# A nanobody against an AA1-like domain

The surface this nanobody covers is a patch of strands and neighbouring loops, rich in aromatic side chains, on an AA1-like domain-containing protein from leotiomyceta. Every structure and outcome described here is computed, and none has been confirmed by experiment.

Target sequence: MQFTTALMATLMAGTSLATINFGKARYDSGNVDVAIWIDGENACTYVYQGHNNPCDFNGGKFQAQNGFKYTVKDCGNSAFHLENADGSFNSFAHFNPYNNAGSGCANSQGRYHVDQEWSFY

Starting nanobody: QVQLVESGGGLVQAGGSLRLSCAASGFTFSDNDMHWYRQAPGKEREWVAAISSSGDATHYADSVKGRFTISRDNAKNTVYLQMNSLKPEDTAVYYCNVKELLRYGYVPEYWGQGTQVTVSS

Folding the sequences together gives this model.
């Protein structure tokens, strides 16, 4: 049983929701991943959401670093938003660019950095 | 301080209409999405509708789609909920809500005091 899952559920139920950030992990090789991470967590540990349209990868569904599941919807238009696991509305996306939100990152695929593009809050 | 003040609630017969208003102050209204929630006696608070900061995008709970319309007037710092074809199950206290990005990693959430809507059969 994971402590983080129970603690995160309690925090989300009683206080401000965590901001979810969205952007690109750009590898030195030239590969680019769509990256999703919880604001305040290490962007280098991003959740992979495909290479192109995040709404097309896994039907837009992902599991965030806190263990909660979400769905991105309406990618590419002004209604771009996040849904909770139960299908209820969570938040609209806000254009919130920030280069090198994660820098000096490395994994088995190589070196990379993470640029932020949008935040859901 | 952030303040949200709901008004326009009351007693109405089934099939009737009401228009709720939420007057906002203490933050940059035009930069923030606005939400309506409701809470019926003995039930959990449930999300009803959301409108983006510009007013370009709206989203509704399935239970109110086609009957309720959220709108905003950024010049008056006011969000509205037009409720048509009201049903007894719409009886609840209605709250407006905002999550405001104050700085990286800090998105406090604010609630109004609520306005009672009672739909008689």
């Amino acid at each position: 049983m994971q402590f983080t899952t129970a603690l995160m559920a309690t925090l989300m139920a009683g206080t401000s929701l965590a901001t979810i950030n969205f952007g690109k992990a750009r590898y030195d090789s030239g590969n680019v991943d769509v990256a999703i991470w919880i604001d305040g967590e290490n962007a280098c540990t991003y959740v992979y959401q495909g290479h192109n349209n995040p709404c097309d990868f896994n039907g837009g569904k992902f599991q965030a670093q806190n263990g909660f599941k979400y769905t991105v919807k309406d990618c590419g238009n002004s209604a771009f938003h996040l849904e909770n696991a139960d299908g209820s509305f969570n938040s609209f996306a806000h254009f919130n660019p920030y280069n090198n939100a994660g820098s000096g990152c490395a994994n088995s695929q190589g070196r990379y950095h993470v640029d932020q593009e949008w935040s859901f809050y | 301080q952030v303040q949200l003040v709901e008004s326009g609630g009351g007693l109405v017969q089934a099939g009737g209409s009401l228009r709720l208003s939420c007057a906002a102050s203490g933050f940059t209204f035009s930069d923030n999405d606005m939400h309506w929630y409701r809470q019926a006696p003995g039930k959990e608070r449930e999300w009803v509708a959301a409108i983006s900061s510009s007013g370009d995008a709206t989203h509704y709970a399935d239970s109110v789609k086609g009957r309720f319309t959220i709108s905003r007037d950024n010049a008056k710092n006011t969000v509205y909920l037009q409720m048509n074809s009201l049903k007894p199950e719409d009886t609840a206290v209605y709250y407006c809500n905002v999550k405001e990005l104050l700085r990286y990693g800090y998105v406090p959430e604010y609630w109004g005091q609520g306005t009672q809507v009672t739909v008689s059969s």

Residues are numbered sequentially along each chain, not by an antibody scheme. Each variant is made from the running best and compared with it. Substitutions are always in the binder.

## The patch around target Phe89 and Phe92

What happens when aspartate 33 to leucine is combined with lysine 99 to glutamine? In CDR1, Asp33 rests against target Phe92 and hydrogen-bonds to His94, while Lys99 in CDR3 only grazes target Leu17, Asn90 and Tyr121. Predicted affinity falls. The variant has no reliable pose from which to read contacts. Leucine cannot make the side-chain bond to His94, but the loss of lysine's charge may also matter.

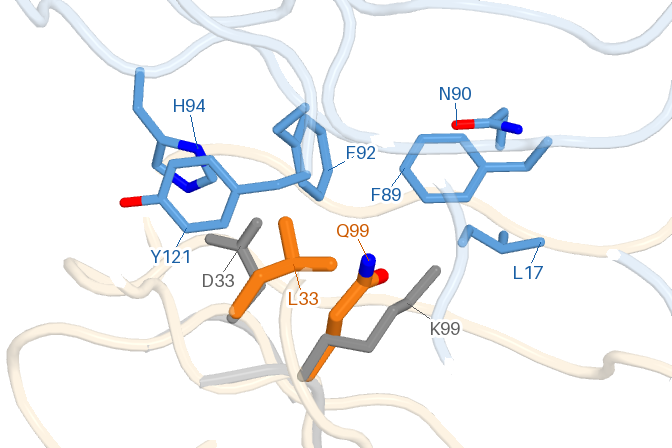
Aspartate 33 to leucine and lysine 99 to glutamine, overlaid on the earlier pose near target Phe92, His94 and Tyr121, with old side chains gray, new ones orange and target residues blue. Dashes in these pictures mark polar contacts in a single prediction; the discussion ignores those that don't recur across predictions.

How does aspartate 33 to isoleucine fare alongside valine 107 to tryptophan? Asp33 meets target Phe92 and His94, and Val107 in CDR3 lies against target Tyr121. The pair is expected to reduce affinity, and its placement is uncertain. Isoleucine offers no polar group to His94, and tryptophan may crowd Tyr121, so either could be responsible.

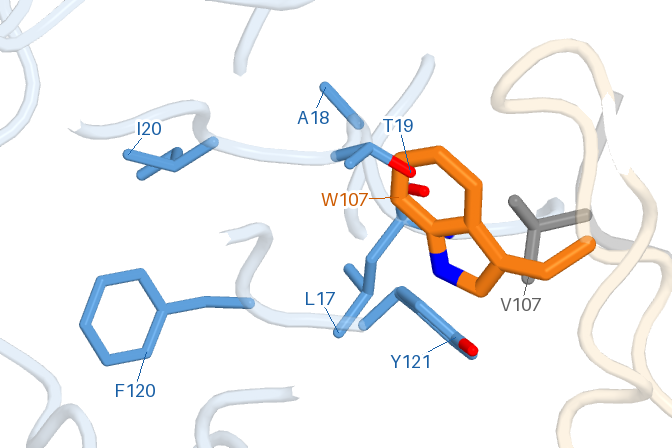
Valine 107 to tryptophan, overlaid on the earlier pose near target Thr19, Phe120 and Tyr121.

What does histidine 59 to tyrosine do? This CDR2 histidine sits against target His81 and Phe89. The variant is expected to be a weaker binder. No dependable pose emerges, though the longer tyrosine may fit poorly between those rings.

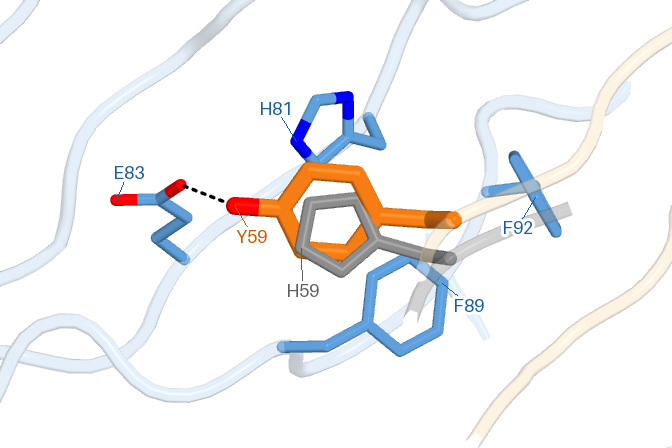
Histidine 59 to tyrosine beside target His81, Glu83, Phe89 and Phe92.

And aspartate 33 to tryptophan with histidine 35 to serine? Both lie in CDR1, with Asp33 at target Phe92 and His94, and His35 against target Phe89. The result is a predicted loss, with the binding geometry unresolved. Tryptophan may be too bulky, or serine may leave Phe89 uncovered. The starting design remains the running best.

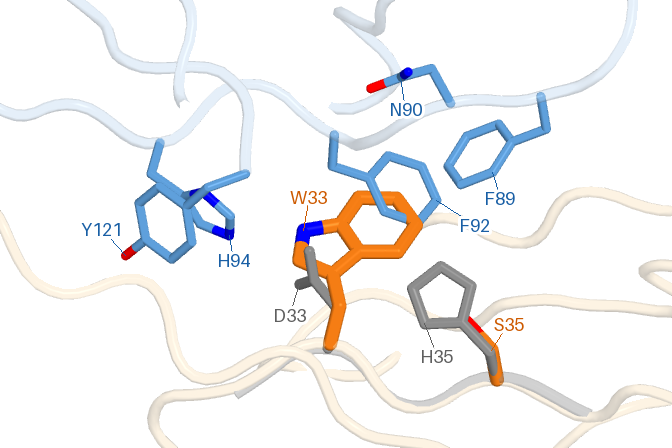
Aspartate 33 to tryptophan and histidine 35 to serine, overlaid on the earlier pose near target Phe89, Phe92 and His94.

## The flank of CDR3 and the face of CDR2

What comes of glutamate 109 to serine? This CDR3 glutamate just brushes target Ser16. Predicted affinity rises, and the variant becomes the running best. Ser109 makes no lasting contact with the target, so the contacts do not explain the gain. Removing a negative charge or altering the loop's shape could contribute.

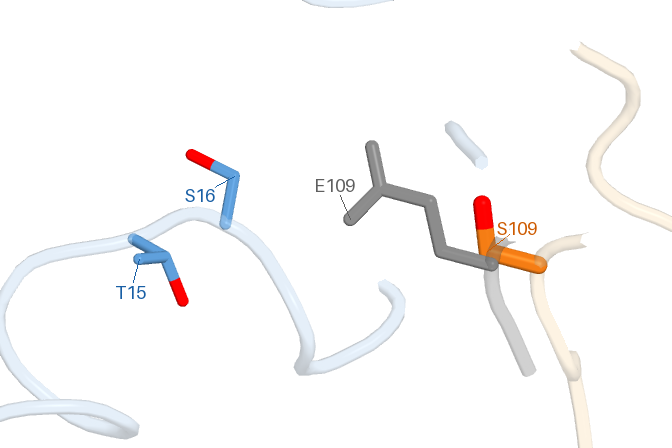
Glutamate 109 to serine near target Thr15 and Ser16.

How does the interface respond to serine 52 to phenylalanine? Ser52 in CDR2 is tucked against target Phe92. The substitution is expected to reduce affinity and leaves the pose in doubt. Aromatic rings can stack well, but a site occupied by serine may lack room for one.

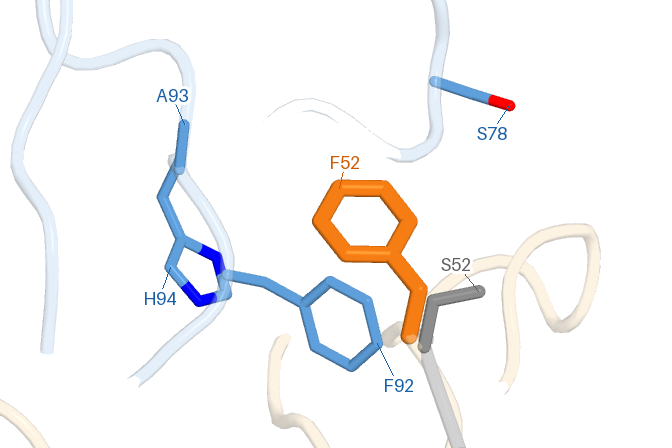
Serine 52 to phenylalanine beside target Ser78, Phe92 and His94.

What about valine 107 to phenylalanine? Val107 leans on target Tyr121. Here the predicted loss is large, and the binder cannot be placed with confidence. Together with the earlier tryptophan variant, this suggests that the position suits a compact hydrophobic side chain better than a ring.

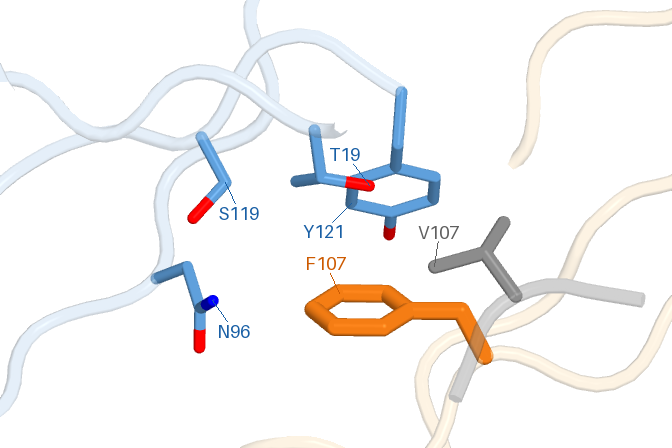
Valine 107 to phenylalanine near target Thr19, Asn96 and Tyr121.

Does threonine 58 to arginine make a difference? Thr58 in CDR2 has only a glancing contact with target Phe92. Predicted affinity is about the same, and the substitution is not kept. Arg58 finds no stable partner, probably because it points away from the target. Elsewhere, a hydrogen bond from the binder's Gly105 backbone to target Asp39 disappears at no evident cost.

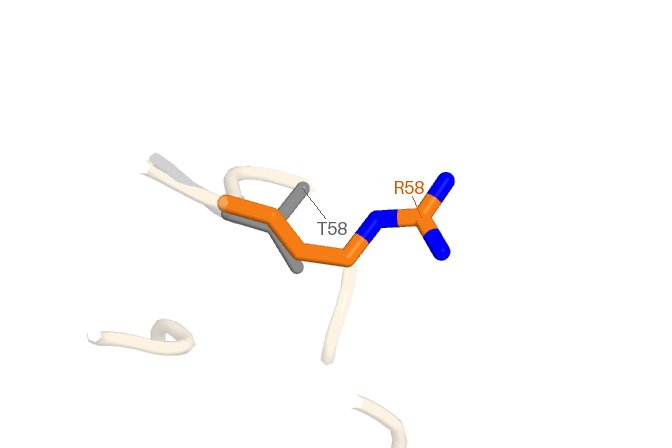
Threonine 58 to arginine, with no target residue close enough to be drawn.

What follows from threonine 58 to alanine with histidine 59 to glycine? Thr58 skims target Phe92, while His59 now contacts target His81, Phe89 and Phe92. This variant is expected to be a weaker binder and has no trustworthy pose. Since position 58 tolerates arginine, losing the histidine ring is the likelier cause, though the pair does not isolate it. The Ser109 design stays the running best.

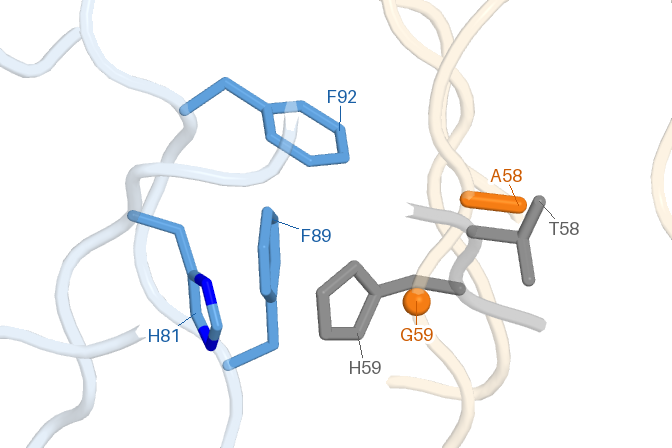
Threonine 58 to alanine and histidine 59 to glycine near target His81, Phe89 and Phe92.

## The target loops at Tyr98, Asp39 and Ser78

What is the effect of tyrosine 104 to arginine? Tyr104 in CDR3 rests on target Tyr98. The substitution is expected to enhance affinity and is carried forward. Arg104 keeps that contact and adds a hydrogen bond to Tyr98, and the binder shifts its position. Arginine probably suits this spot because its flat guanidinium group can both lie against a ring and donate hydrogen bonds.

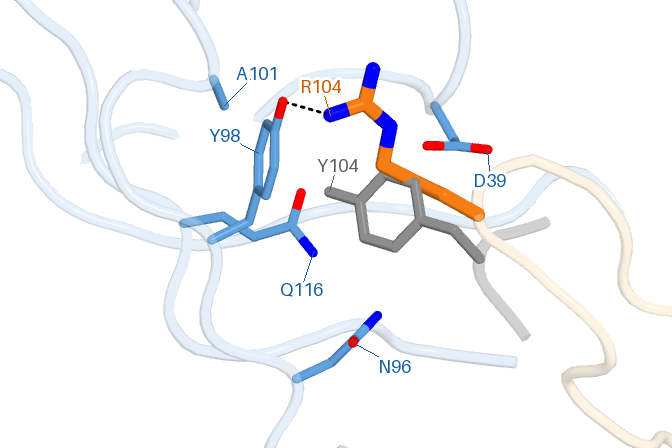
Tyrosine 104 to arginine near target Asp39, Asn96 and Tyr98.

Where does isoleucine 51 to methionine lead? Ile51 in CDR2 is only in marginal contact with target Phe92. Predicted affinity is essentially unchanged, so isoleucine stays. Met51 is just as peripheral, which suggests that this exchange of similarly sized hydrophobic residues alters little that the target meets.

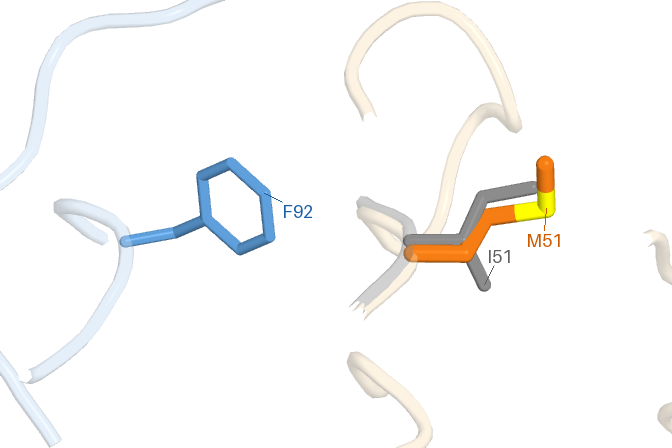
Isoleucine 51 to methionine beside target Phe92.

What do serine 52 to asparagine and glycine 105 to histidine do together? Ser52 lies against target Phe92, and Gly105 in CDR3 scarcely reaches target Asp39. The predicted gain is large, and both substitutions enter the running best. Asn52 stays against Phe92 and hydrogen-bonds to the backbone of target Ser78, and the binder's Asp56 also gains a bond to Ser78. His105 presses against Asp39 and hydrogen-bonds to it. Both new side chains plausibly help by reaching polar partners on the target's loops, but their shares cannot be separated.

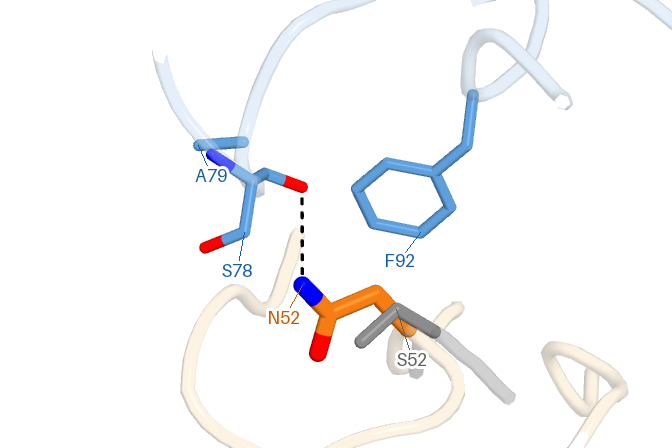
Serine 52 to asparagine beside target Ser78, Ala79 and Phe92.

How does leucine 101 to phenylalanine compare? Leu101 in CDR3 nestles against target Asn96 and Tyr121. Predicted affinity falls, and leucine is retained. Phe101 keeps Tyr121 but loses Asn96, while the binder's His105 backbone gains a hydrogen bond to target Asp39. The rigid ring may fit this space less closely than leucine does.

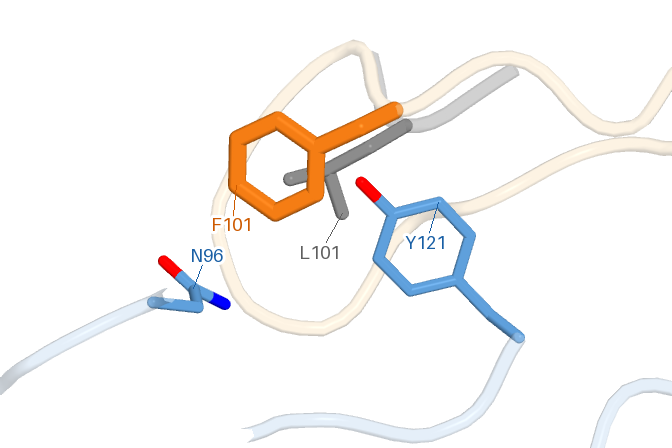
Leucine 101 to phenylalanine near target Asn96 and Tyr121, with the old binder laid onto the new pose.

What happens with arginine 104 to glutamine? In the running best, Arg104 lies against target Tyr98. The variant is expected to be a much weaker binder and is dropped. The pose moves, and Gln104 only grazes target Asp39, Asn96 and Tyr98. Tyrosine and arginine both cover Tyr98, so glutamine may lack the reach and broad, flat surface needed here.

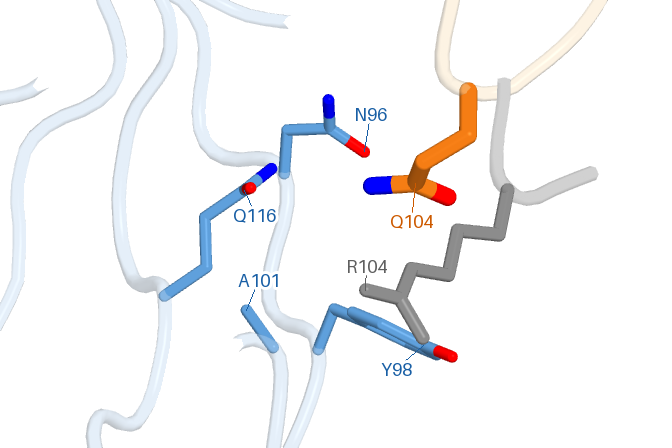
Arginine 104 to glutamine near target Asn96, Tyr98 and Ala101.

## CDR1 and CDR2 over the target strands

What results from aspartate 33 to threonine with serine 54 to glycine? Asp33 contacts target Phe92 and hydrogen-bonds to His94, whereas Ser54 in CDR2 has no consistent target contact. Predicted affinity rises, and this becomes the running best. Thr33 preserves both interactions, and Gly54 remains clear of the target. Threonine may suit the site by being small and polar but uncharged, unlike the bulkier, hydrophobic replacements tried earlier. Glycine could instead help by easing the CDR2 turn, so neither gets sole credit.

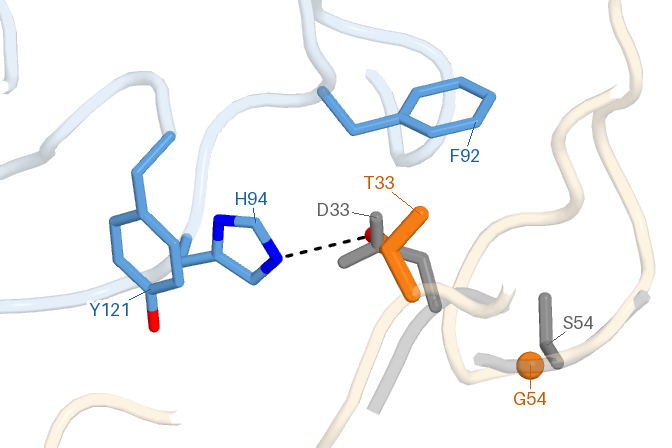
Aspartate 33 to threonine and serine 54 to glycine near target Phe92, His94 and Tyr121.

And histidine 35 to serine combined with isoleucine 51 to tryptophan? His35 now only brushes target Phe89, as Ile51 does target Phe92. Predicted affinity falls sharply, and neither substitution is kept. Ser35 has no regular target contact, and Trp51 still only skims Phe92. The binder shifts, and its Asn52 and Asp56 lose their hydrogen bonds to target Ser78. Tryptophan may distort CDR2, but Ser35 also appears in an earlier unfavorable pair and could contribute.

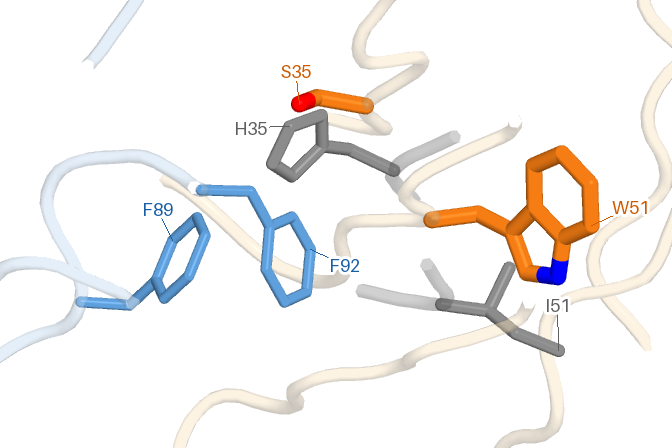
Histidine 35 to serine and isoleucine 51 to tryptophan near target Phe89 and Phe92.

## What this target wants from a binder

The best design overall carries aspartate 33 to threonine, serine 52 to asparagine, serine 54 to glycine, tyrosine 104 to arginine, glycine 105 to histidine and glutamate 109 to serine. It is expected to be a much stronger binder than the start, and its interface is predicted with confidence.

Final nanobody: QVQLVESGGGLVQAGGSLRLSCAASGFTFSDNTMHWYRQAPGKEREWVAAINSGGDATHYADSVKGRFTISRDNAKNTVYLQMNSLKPEDTAVYYCNVKELLRRHYVPSYWGQGTQVTVSS

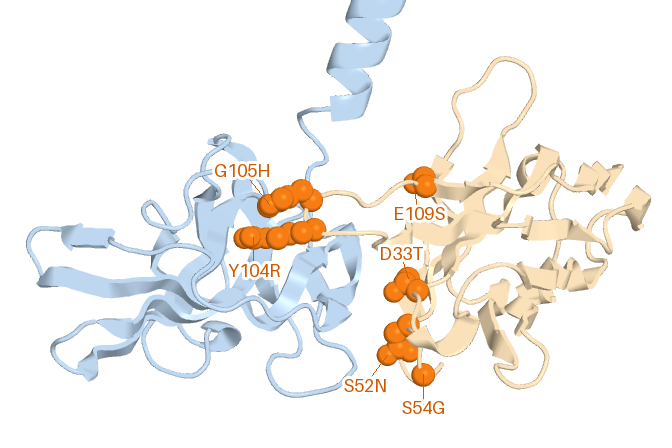
The whole final complex, with the target pale blue, the binder pale orange and the side chains that differ from the start as orange spheres.

The predictions favor close cover of the target's aromatic rings. Binder Trp47, Ala50 and His59 lie on target Phe89, with His59 also reaching His81. Binder Thr33, Asn52, Ala57 and His59 surround target Phe92, and Lys99, Leu101 and Val107 meet target Tyr121. Histidine is the preferred residue tried at 59, and aliphatic side chains are preferred at 101 and 107.

Around that core, the predictions favor polar side chains matched to nearby partners: a small hydrogen-bonding residue at 33 for target His94, asparagine at 52 with Asp56 for target Ser78, arginine at 104 for target Tyr98, and histidine at 105 for target Asp39. The support for Thr33, Asn52 and His105 comes from paired substitutions. Serine is favored over glutamate at 109, for reasons the contacts leave open.

The predictions argue against phenylalanine at 52, 101 or 107, tyrosine at 59 and glutamine at 104. On paired evidence alone, they also discourage large hydrophobic residues at 33, serine at 35, tryptophan at 51 or 107, and glycine at 59. Although this surface is rich in rings, no variant that adds an aromatic hydrocarbon-like side chain, whether phenylalanine, tyrosine or tryptophan, brings a predicted gain.